Redesigning a minibinder against a formylmethanofuran dehydrogenase subunit E domain-containing protein

The most distinctive feature of this site is a phenylalanine in a surface loop, followed directly by a proline and a tyrosine. An exposed aromatic ring gives a binder something greasy to cover, while the charged and polar groups around it ask for more specific partners. The target is a formylmethanofuran dehydrogenase subunit E domain-containing protein, and the sequence used here may be one domain of it.

Target sequence: MEILDKDEWKKCVEFHGHVCPGLAIGYRACEALREKLGRGFSKDEELVCVTENDACGVDAVQVLTGCTFGKGNLIYRGTGKMAFSFFRRDTGESIRIVFSPKENIQDKQKKLEFILTAPLEDIFLFKKPSFSIPEKARIFKTVICEVCKEGAPEHKIRLMDGKRVCLDCFVEVNFPYTKLNNL

The phenylalanine is F175, followed by P176 and Y177. Helical residues L167, D168, F170, V171, V173 and N174 lie just before it in sequence. R158, M160 and D161 add a further patch, as do Y76, R77, G78 and T79, and F131 and R138 lie near the edge.

The binder is a 71-residue minibinder built mainly from helices. The model could not place the starting design on the target with confidence, so its contacts are unknown.

Starting design: GSRQPKKYILEVLRSKNPDLMQELADIMYQYFGLSVYEYVDEVLYGDAPEEAIEKQAKAMIKKYEEWEKEQ

A model of the two together, with the target as the first chain:
Amino acid sequence: MEILDKDEWKKCVEFHGHVCPGLAIGYRACEALREKLGRGFSKDEELVCVTENDACGVDAVQVLTGCTFGKGNLIYRGTGKMAFSFFRRDTGESIRIVFSPKENIQDKQKKLEFILTAPLEDIFLFKKPSFSIPEKARIFKTVICEVCKEGAPEHKIRLMDGKRVCLDCFVEVNFPYTKLNNL
Amino acid sequence: GSRQPKKYILEVLRSKNPDLMQELADIMYQYFGLSVYEYVDEVLYGDAPEEAIEKQAKAMIKKYEEWEKEQ
Repeated sequence: MEILDKDEWKKCVEFHGHVCPGLAIGYRACEALREKLGRGFSKDEELVCVTENDACGVDAVQVLTGCTFGKGNLIYRGTGKMAFSFFRRDTGESIRIVFSPKENIQDKQKKLEFILTAPLEDIFLFKKPSFSIPEKARIFKTVICEVCKEGAPEHKIRLMDGKRVCLDCFVEVNFPYTKLNNL
Repeated sequence: GSRQPKKYILEVLRSKNPDLMQELADIMYQYFGLSVYEYVDEVLYGDAPEEAIEKQAKAMIKKYEEWEKEQ
């Protein structure tokens, strides 16, 4: 299976808009998912991805796995690490895939070629996630913030001095030296 | 605004509520650009979670205070 996924790589590039090493990392992470946990596409919530970054590889994950922000099965955990974790709700299996290349390549073109062609163990570490994912999606009613009058889902509402408030208003009161206070 | 970040962080960590603790980490990242997911994980999933609460709260508060000085 030489570049078995030429069409899949092309789909990632078309969705993302250009070629870059970061997109290739996400593409290869999806390949690793398939190798480690079986087929890796979810039409609903059977497969969940936790991304530790918001870099280019996230687009490949969304395209190739069906883990998307809008479906709620792509979760952002912003450590900044180039790491993707996959959880299969149907089996309970999970894996954390960490980009850890054995070669430090400075040239973008050579770096891209290395990422796309190297054995998976030469670009990734495989670990168990130290964290869990939420239970399946719950339906949340909208509650109107008593301070700013904007609607927020009930699980993102906090009780503050007898009032129901959104997280923005809650943070403004409880973190008085934030950048939000200086806008 | 008279509330202190120290009190809020401690209350959330002491709750051991995974949803609230994940939200705390998200707030720290989204509003201040501060990653604290490791500290939350230590409280939830570490070997000695009760002992971790004060230690991790102190670490999170230190990160926030260092960020605040840079503003």

Structures and outcomes here were all computed; no affinity was measured, and whether any of these designs binds is unknown. Each step was compared with the baseline, the best-ranked design up to that point.

Step 1. The swaps were Q4R on the binder's first helix and E23G on its second. With no reliable starting pose, nothing can be said about what Q4 or E23 touched. Entry: Q4R with E23G, binder against the target, a predicted improvement on the baseline. Both swaps were carried forward. In the new model R4 lay lightly against the target's N174, and G23 brushed R158. These contacts are too slight to explain the gain, and the two swaps were not separated.

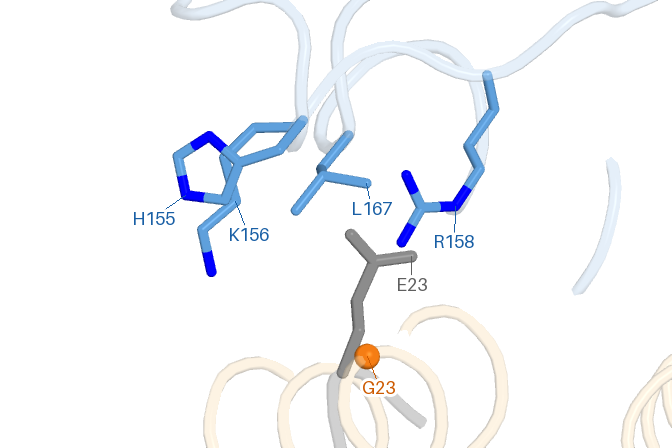
The E23G swap, with the old side chain gray, the new residue orange, and target residues H155, K156, R158 and L167 blue. Throughout, dashed lines are the polar contacts of just the one model drawn; the discussion ignores those that don't recur across predictions.

Step 2. The swap was P5A, on the first helix, where P5 rested against the target's F175. Taken alone, the P5A variant was predicted to bind the target more tightly than the baseline, and A5 was carried forward. A5 still covered F175 and added a hydrogen bond between its backbone and that of N174. The likely reason is that proline's backbone lacks a hydrogen-bonding group that alanine's has.

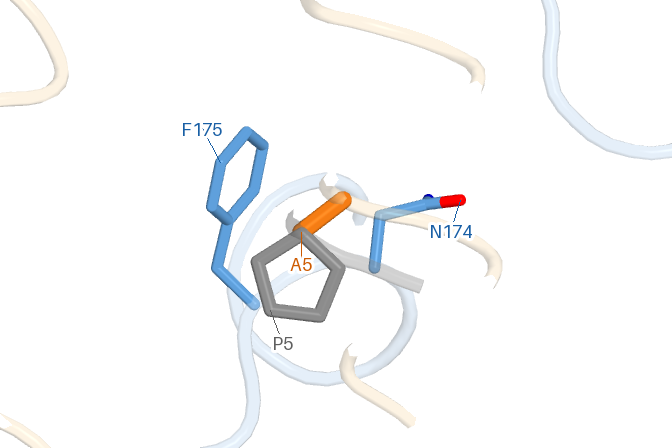
The P5A swap beside target residues N174 and F175.

Step 3. The swaps were A5L and G23W. A5 held its backbone bond to N174 and its contact with F175, while G23 only grazed R158. My guess, from the model, was that the pair weakened binding severely, so the baseline stood. The binder could no longer be placed confidently, leaving no new contacts to read. Both swaps put a bulky side chain where a very small residue had been, and crowding is a plausible cause, though the pair cannot say which swap mattered more.

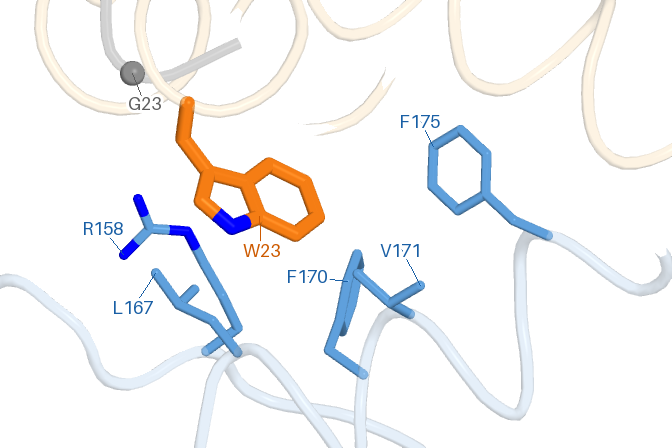
The G23W swap beside target residues R158, L167, F170, V171 and F175.

Step 4. The swaps were A5P, at the same first-helix position, and Q22D on the second helix. A5 made the contacts just described; Q22 had no steady contact. What the A5P and Q22D variant was predicted to do to binding, relative to the baseline, was reduce it by a wide margin, and neither swap was kept. P5 lay against N174 and F175 but lost the backbone bond, and D22 barely reached R77. Elsewhere the binder's S2 gained contact with P176, and its D26 a salt bridge with K156. The lost backbone bond probably contributed, though Q22D may have too.

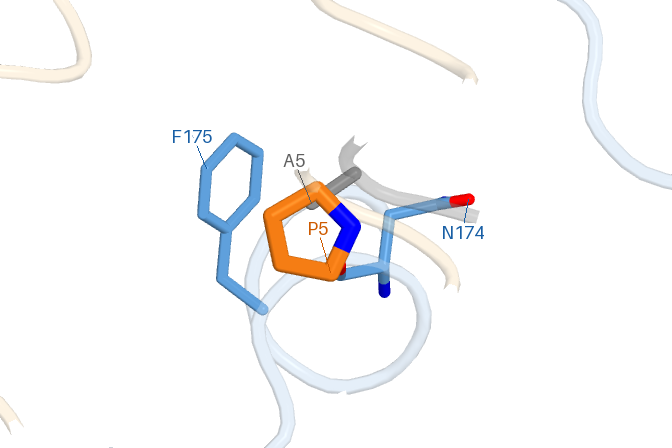
The A5P swap beside target residues N174 and F175.

Step 5. The swap was A5T, again replacing the alanine that bonded to N174 and covered F175. From what the model said, A5T likely had almost no effect on binding, and A5 stayed in the baseline. T5 kept both contacts, and its side chain added a hydrogen bond to the backbone of N174. The extra bond brought no clear predicted benefit, and the contacts do not show why.

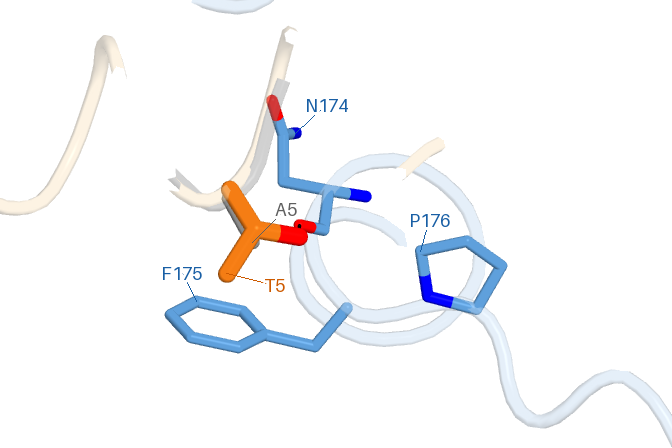
The A5T swap beside target residues N174, F175 and P176.

Step 6. The swaps were R4E on the first helix and Y64F on the fourth. In the baseline model, R4 formed a salt bridge with the target's D161 and lay against V173 and N174, while Y64 covered F175. Looking at R4E with Y64F, the predicted binding verdict was unfavorable, and the baseline was unchanged. E4 touched N174 and P176 but had no salt bridge; F64 still covered F175. The likelier culprit is charge, since glutamate and D161 are both negative, but the swaps were tested only together.

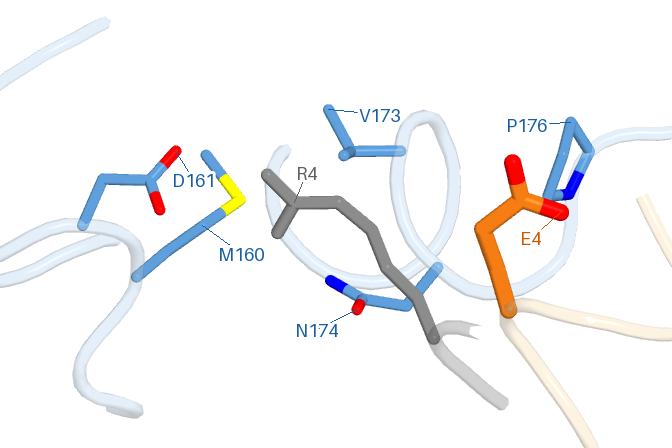
The R4E swap beside target residues M160, D161, V173, N174 and P176.

Step 7. The swaps were F32M on the second helix and E68A on the fourth. F32 packed against F175, and E68 had no steady contact. Entry: F32M with E68A, binder against the target, a predicted improvement on the baseline; both were carried forward. M32 still covered F175, and A68 came lightly against P176, Y177 and T178, although the binder's M28 lost its own contact with F175. Removing a charge beside Y177 may have helped, but the share owed to each swap is unknown.

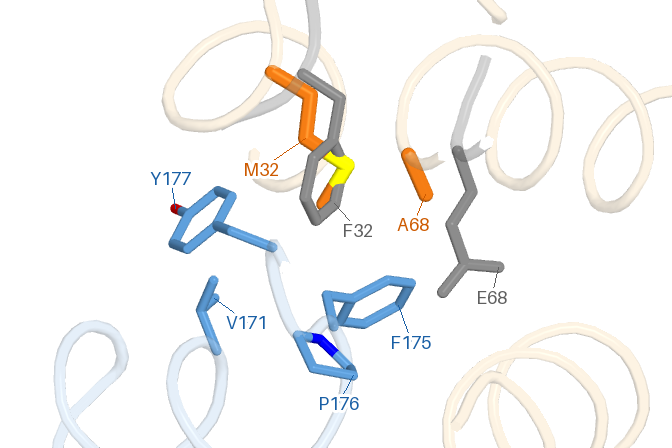
The F32M and E68A swaps beside target residues V171, F175, P176 and Y177.

Step 8. The swaps were N17D, in a loop, and Y29L, on the second helix. N17 had no steady contact; Y29 hydrogen-bonded to the target's Y76 and packed against Y76 and G78. Taken together, N17D and Y29L were predicted to bind the target more tightly than the baseline, and both joined it. L29 kept the packing but not the hydrogen bond, D17 still touched nothing steadily, and the binder's Y37 lost a bond to the backbone of G78. With bonds lost and none gained, the contacts do not explain the result.

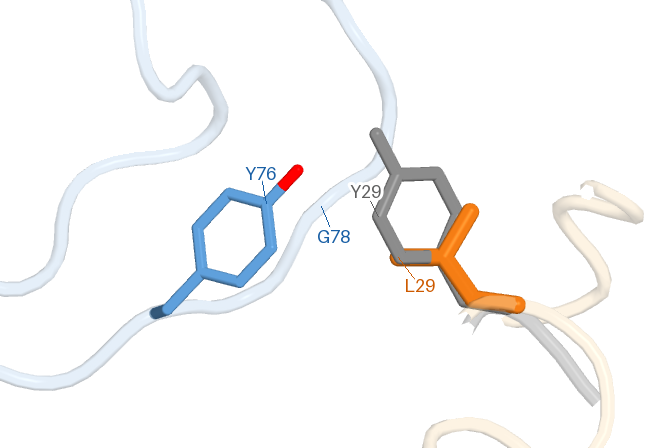
The Y29L swap beside target residues Y76 and G78.

Step 9. The swaps were Y8R on the first helix and S35M in a loop. Y8 hydrogen-bonded to the target's R158 and packed against F170 and F175, while S35 only skimmed G78 and T79. My guess, from the model, was that this pair weakened binding severely, and the baseline stood. No confident placement remained. Arginine would put a positive charge near the positive R158 and give up an aromatic ring, a plausible cause, though S35M cannot be excluded.

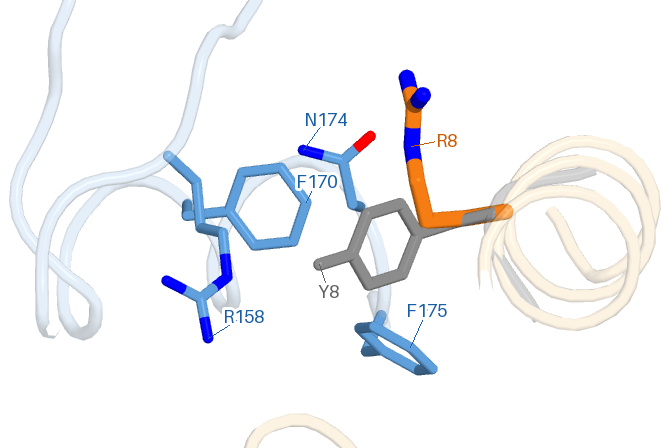
The Y8R swap, laid onto the earlier design's pose, beside target residues R158, F170, N174 and F175.

Step 10. The swaps were S2Y on the first helix and Q56H on the fourth, neither old residue having a steady contact. What the S2Y and Q56H variant was predicted to do to binding, relative to the baseline, was essentially nothing, so neither was adopted. Y2 lightly touched P176 and T178, H56 touched nothing steadily, and A68 gained backbone hydrogen bonds to T178. Contacts this light at Y2 may simply add little.

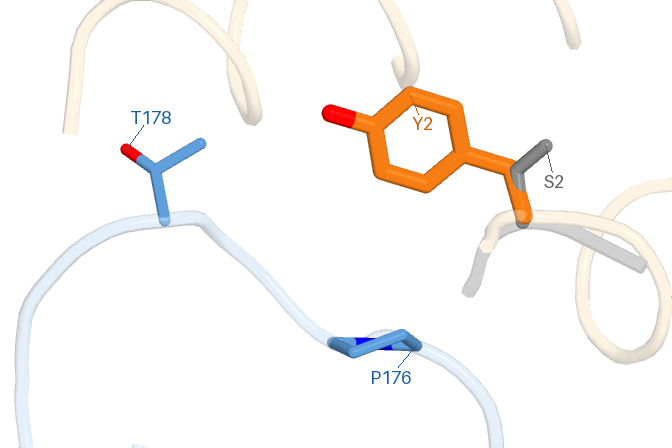
The S2Y swap beside target residues P176 and T178.

Step 11. The swap was P49S, in a loop where P49 had no steady contact. From what the model said, P49S likely had little or no effect on binding, and P49 was retained. S49 made no steady contact either, which fits a position away from the interface.

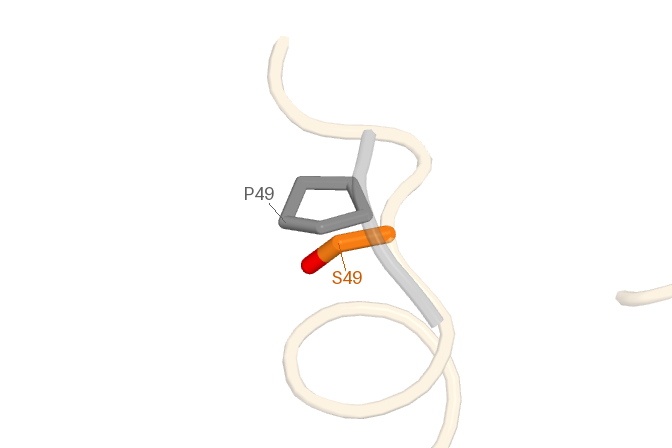
The P49S swap, with no target residue close enough to be drawn.

Step 12. The swaps were S2Y, this time paired with R3E, both on the first helix and both at positions without steady contacts. Looking at S2Y with R3E, the predicted binding verdict was neutral, and the baseline stayed as it was. Y2 grazed P176 and N181, and E3 touched nothing steadily. R4 gained a hydrogen bond to N174, and A68 gained backbone bonds to T178, yet the contacts do not show why these additions counted for so little.

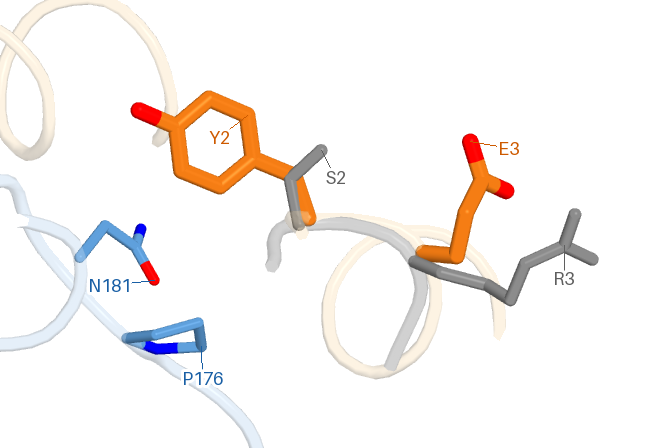
The S2Y and R3E swaps beside target residues P176 and N181.

Step 13. The swap was Y8F, at the first-helix tyrosine that bonded to R158 and covered F170 and F175. Entry: Y8F, binder against the target, a predicted regression from the baseline, which kept Y8. F8 still packed against both phenylalanines but lost the bond to R158, while R4 gained one to N174. Since the ring contacts survived, the missing hydroxyl is the likely reason.

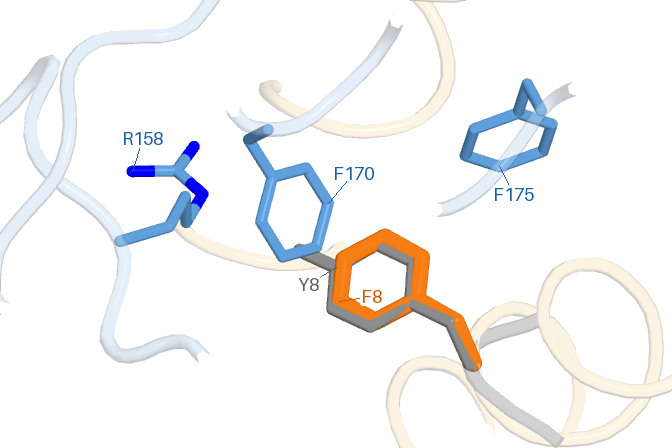
The Y8F swap beside target residues R158, F170 and F175.

Step 14. The swaps were Y31R on the second helix and A68E on the fourth. Y31 packed against L167, D168 and V171 and hydrogen-bonded to both the side chain and backbone of D168; A68 rested on Y177. Taken together, Y31R and A68E were predicted to bind the target much less tightly than the baseline, so neither was kept. R31 found a salt bridge with E172, hydrogen bonds at F175 and Y177, and packing against V171, but lost D168. E68 merely grazed T178, I27 moved off L167 onto V171 and F175, and Y64 lost its bond to the backbone of P176. The new contacts evidently did not make up for the old ones, and the two swaps' shares cannot be separated.

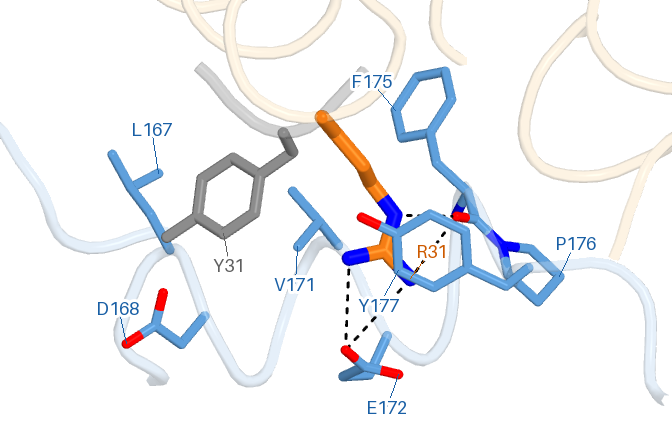
The Y31R swap beside target residues L167, D168, V171, E172, F175, P176 and Y177.

Step 15. The swap was D26E on the second helix, where D26 lightly touched Y76. My guess, from the model, was that D26E left binding about unchanged, and D26 remained. E26 formed a salt bridge with K156, as its longer acidic side chain could, but the contacts do not show why that gave no clear gain.

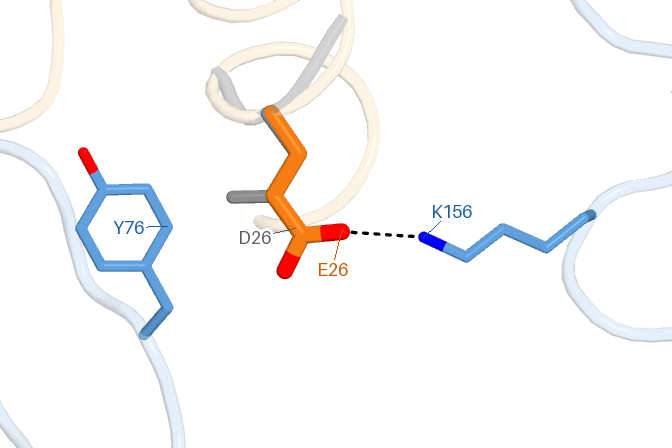
The D26E swap beside target residues Y76 and K156.

Step 16. The swap was G1S, at the binder's first residue, a loop position where G1 grazed P176. What the G1S variant was predicted to do to binding, relative to the baseline, was essentially nothing, and G1 stayed. S1 made the same light contact, which fits the unchanged result.

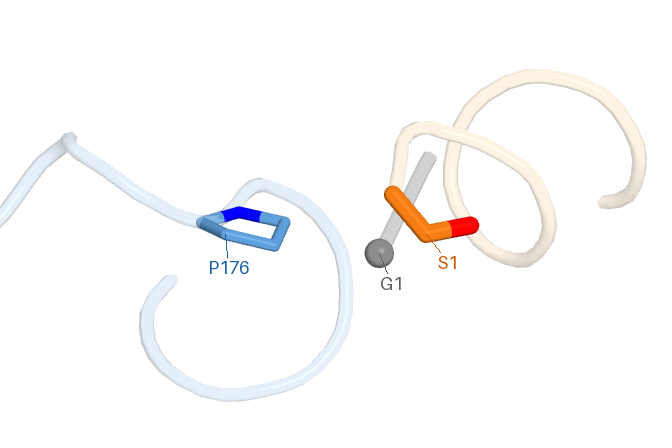
The G1S swap beside target residue P176.

The best design overall was the baseline set at step 8, carrying Q4R, P5A, N17D, E23G, Y29L, F32M and E68A. It was ranked far better than the starting design, and its modelled interface is confident.

Final design: GSRRAKKYILEVLRSKDPDLMQGLADIMLQYMGLSVYEYVDEVLYGDAPEEAIEKQAKAMIKKYEEWAKEQ

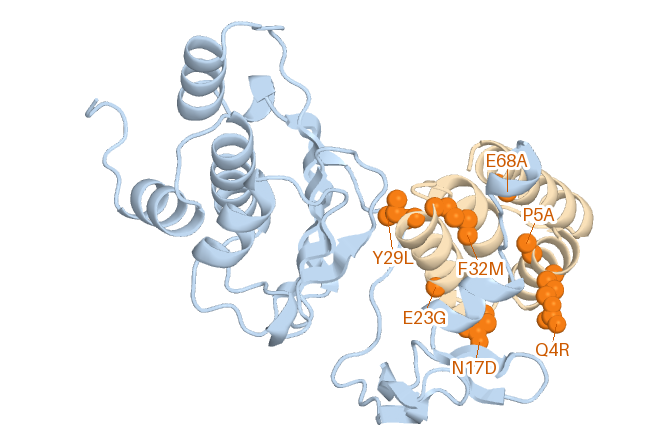
The whole final complex, with the target pale blue, the binder pale orange, and the side chains that differ from the start shown as orange spheres.

What this target wants, according to the predictions, is a binder that covers F175 and meets the polar groups around it. Binder positions 5, 8, 9, 32 and 64 share the work on F175. At position 5 they favor a small residue that keeps the backbone bond to N174: alanine and threonine ranked about equally, proline ranked lower in both comparisons, and leucine fell in a pair that leaves its own effect uncertain. Position 8 favors tyrosine, which offers both a ring for F170 and F175 and a hydroxyl for R158; losing the hydroxyl alone was costly.

Position 4 appears to suit a positive side chain facing D161, and position 31 a tyrosine that can pack on L167 and V171 while bonding to D168, though the alternatives at both were tried only alongside other swaps. Leucine at 29, methionine at 32 and alanine at 68 belong to favored combinations, so their separate merits remain open. Elsewhere in the final model, D41 pairs with R77, D19 with R138, and W67 rests on Y177; none of these was tested by a swap.

The predictions advise against giving up the tyrosine at 8, and, less certainly, against negative charge at 4 or bulk at 5 and 23. They also suggest expecting little from changes at the edge: swaps at positions 1, 2, 26 and 49 left the predicted ranking about where it was, even when a new contact appeared.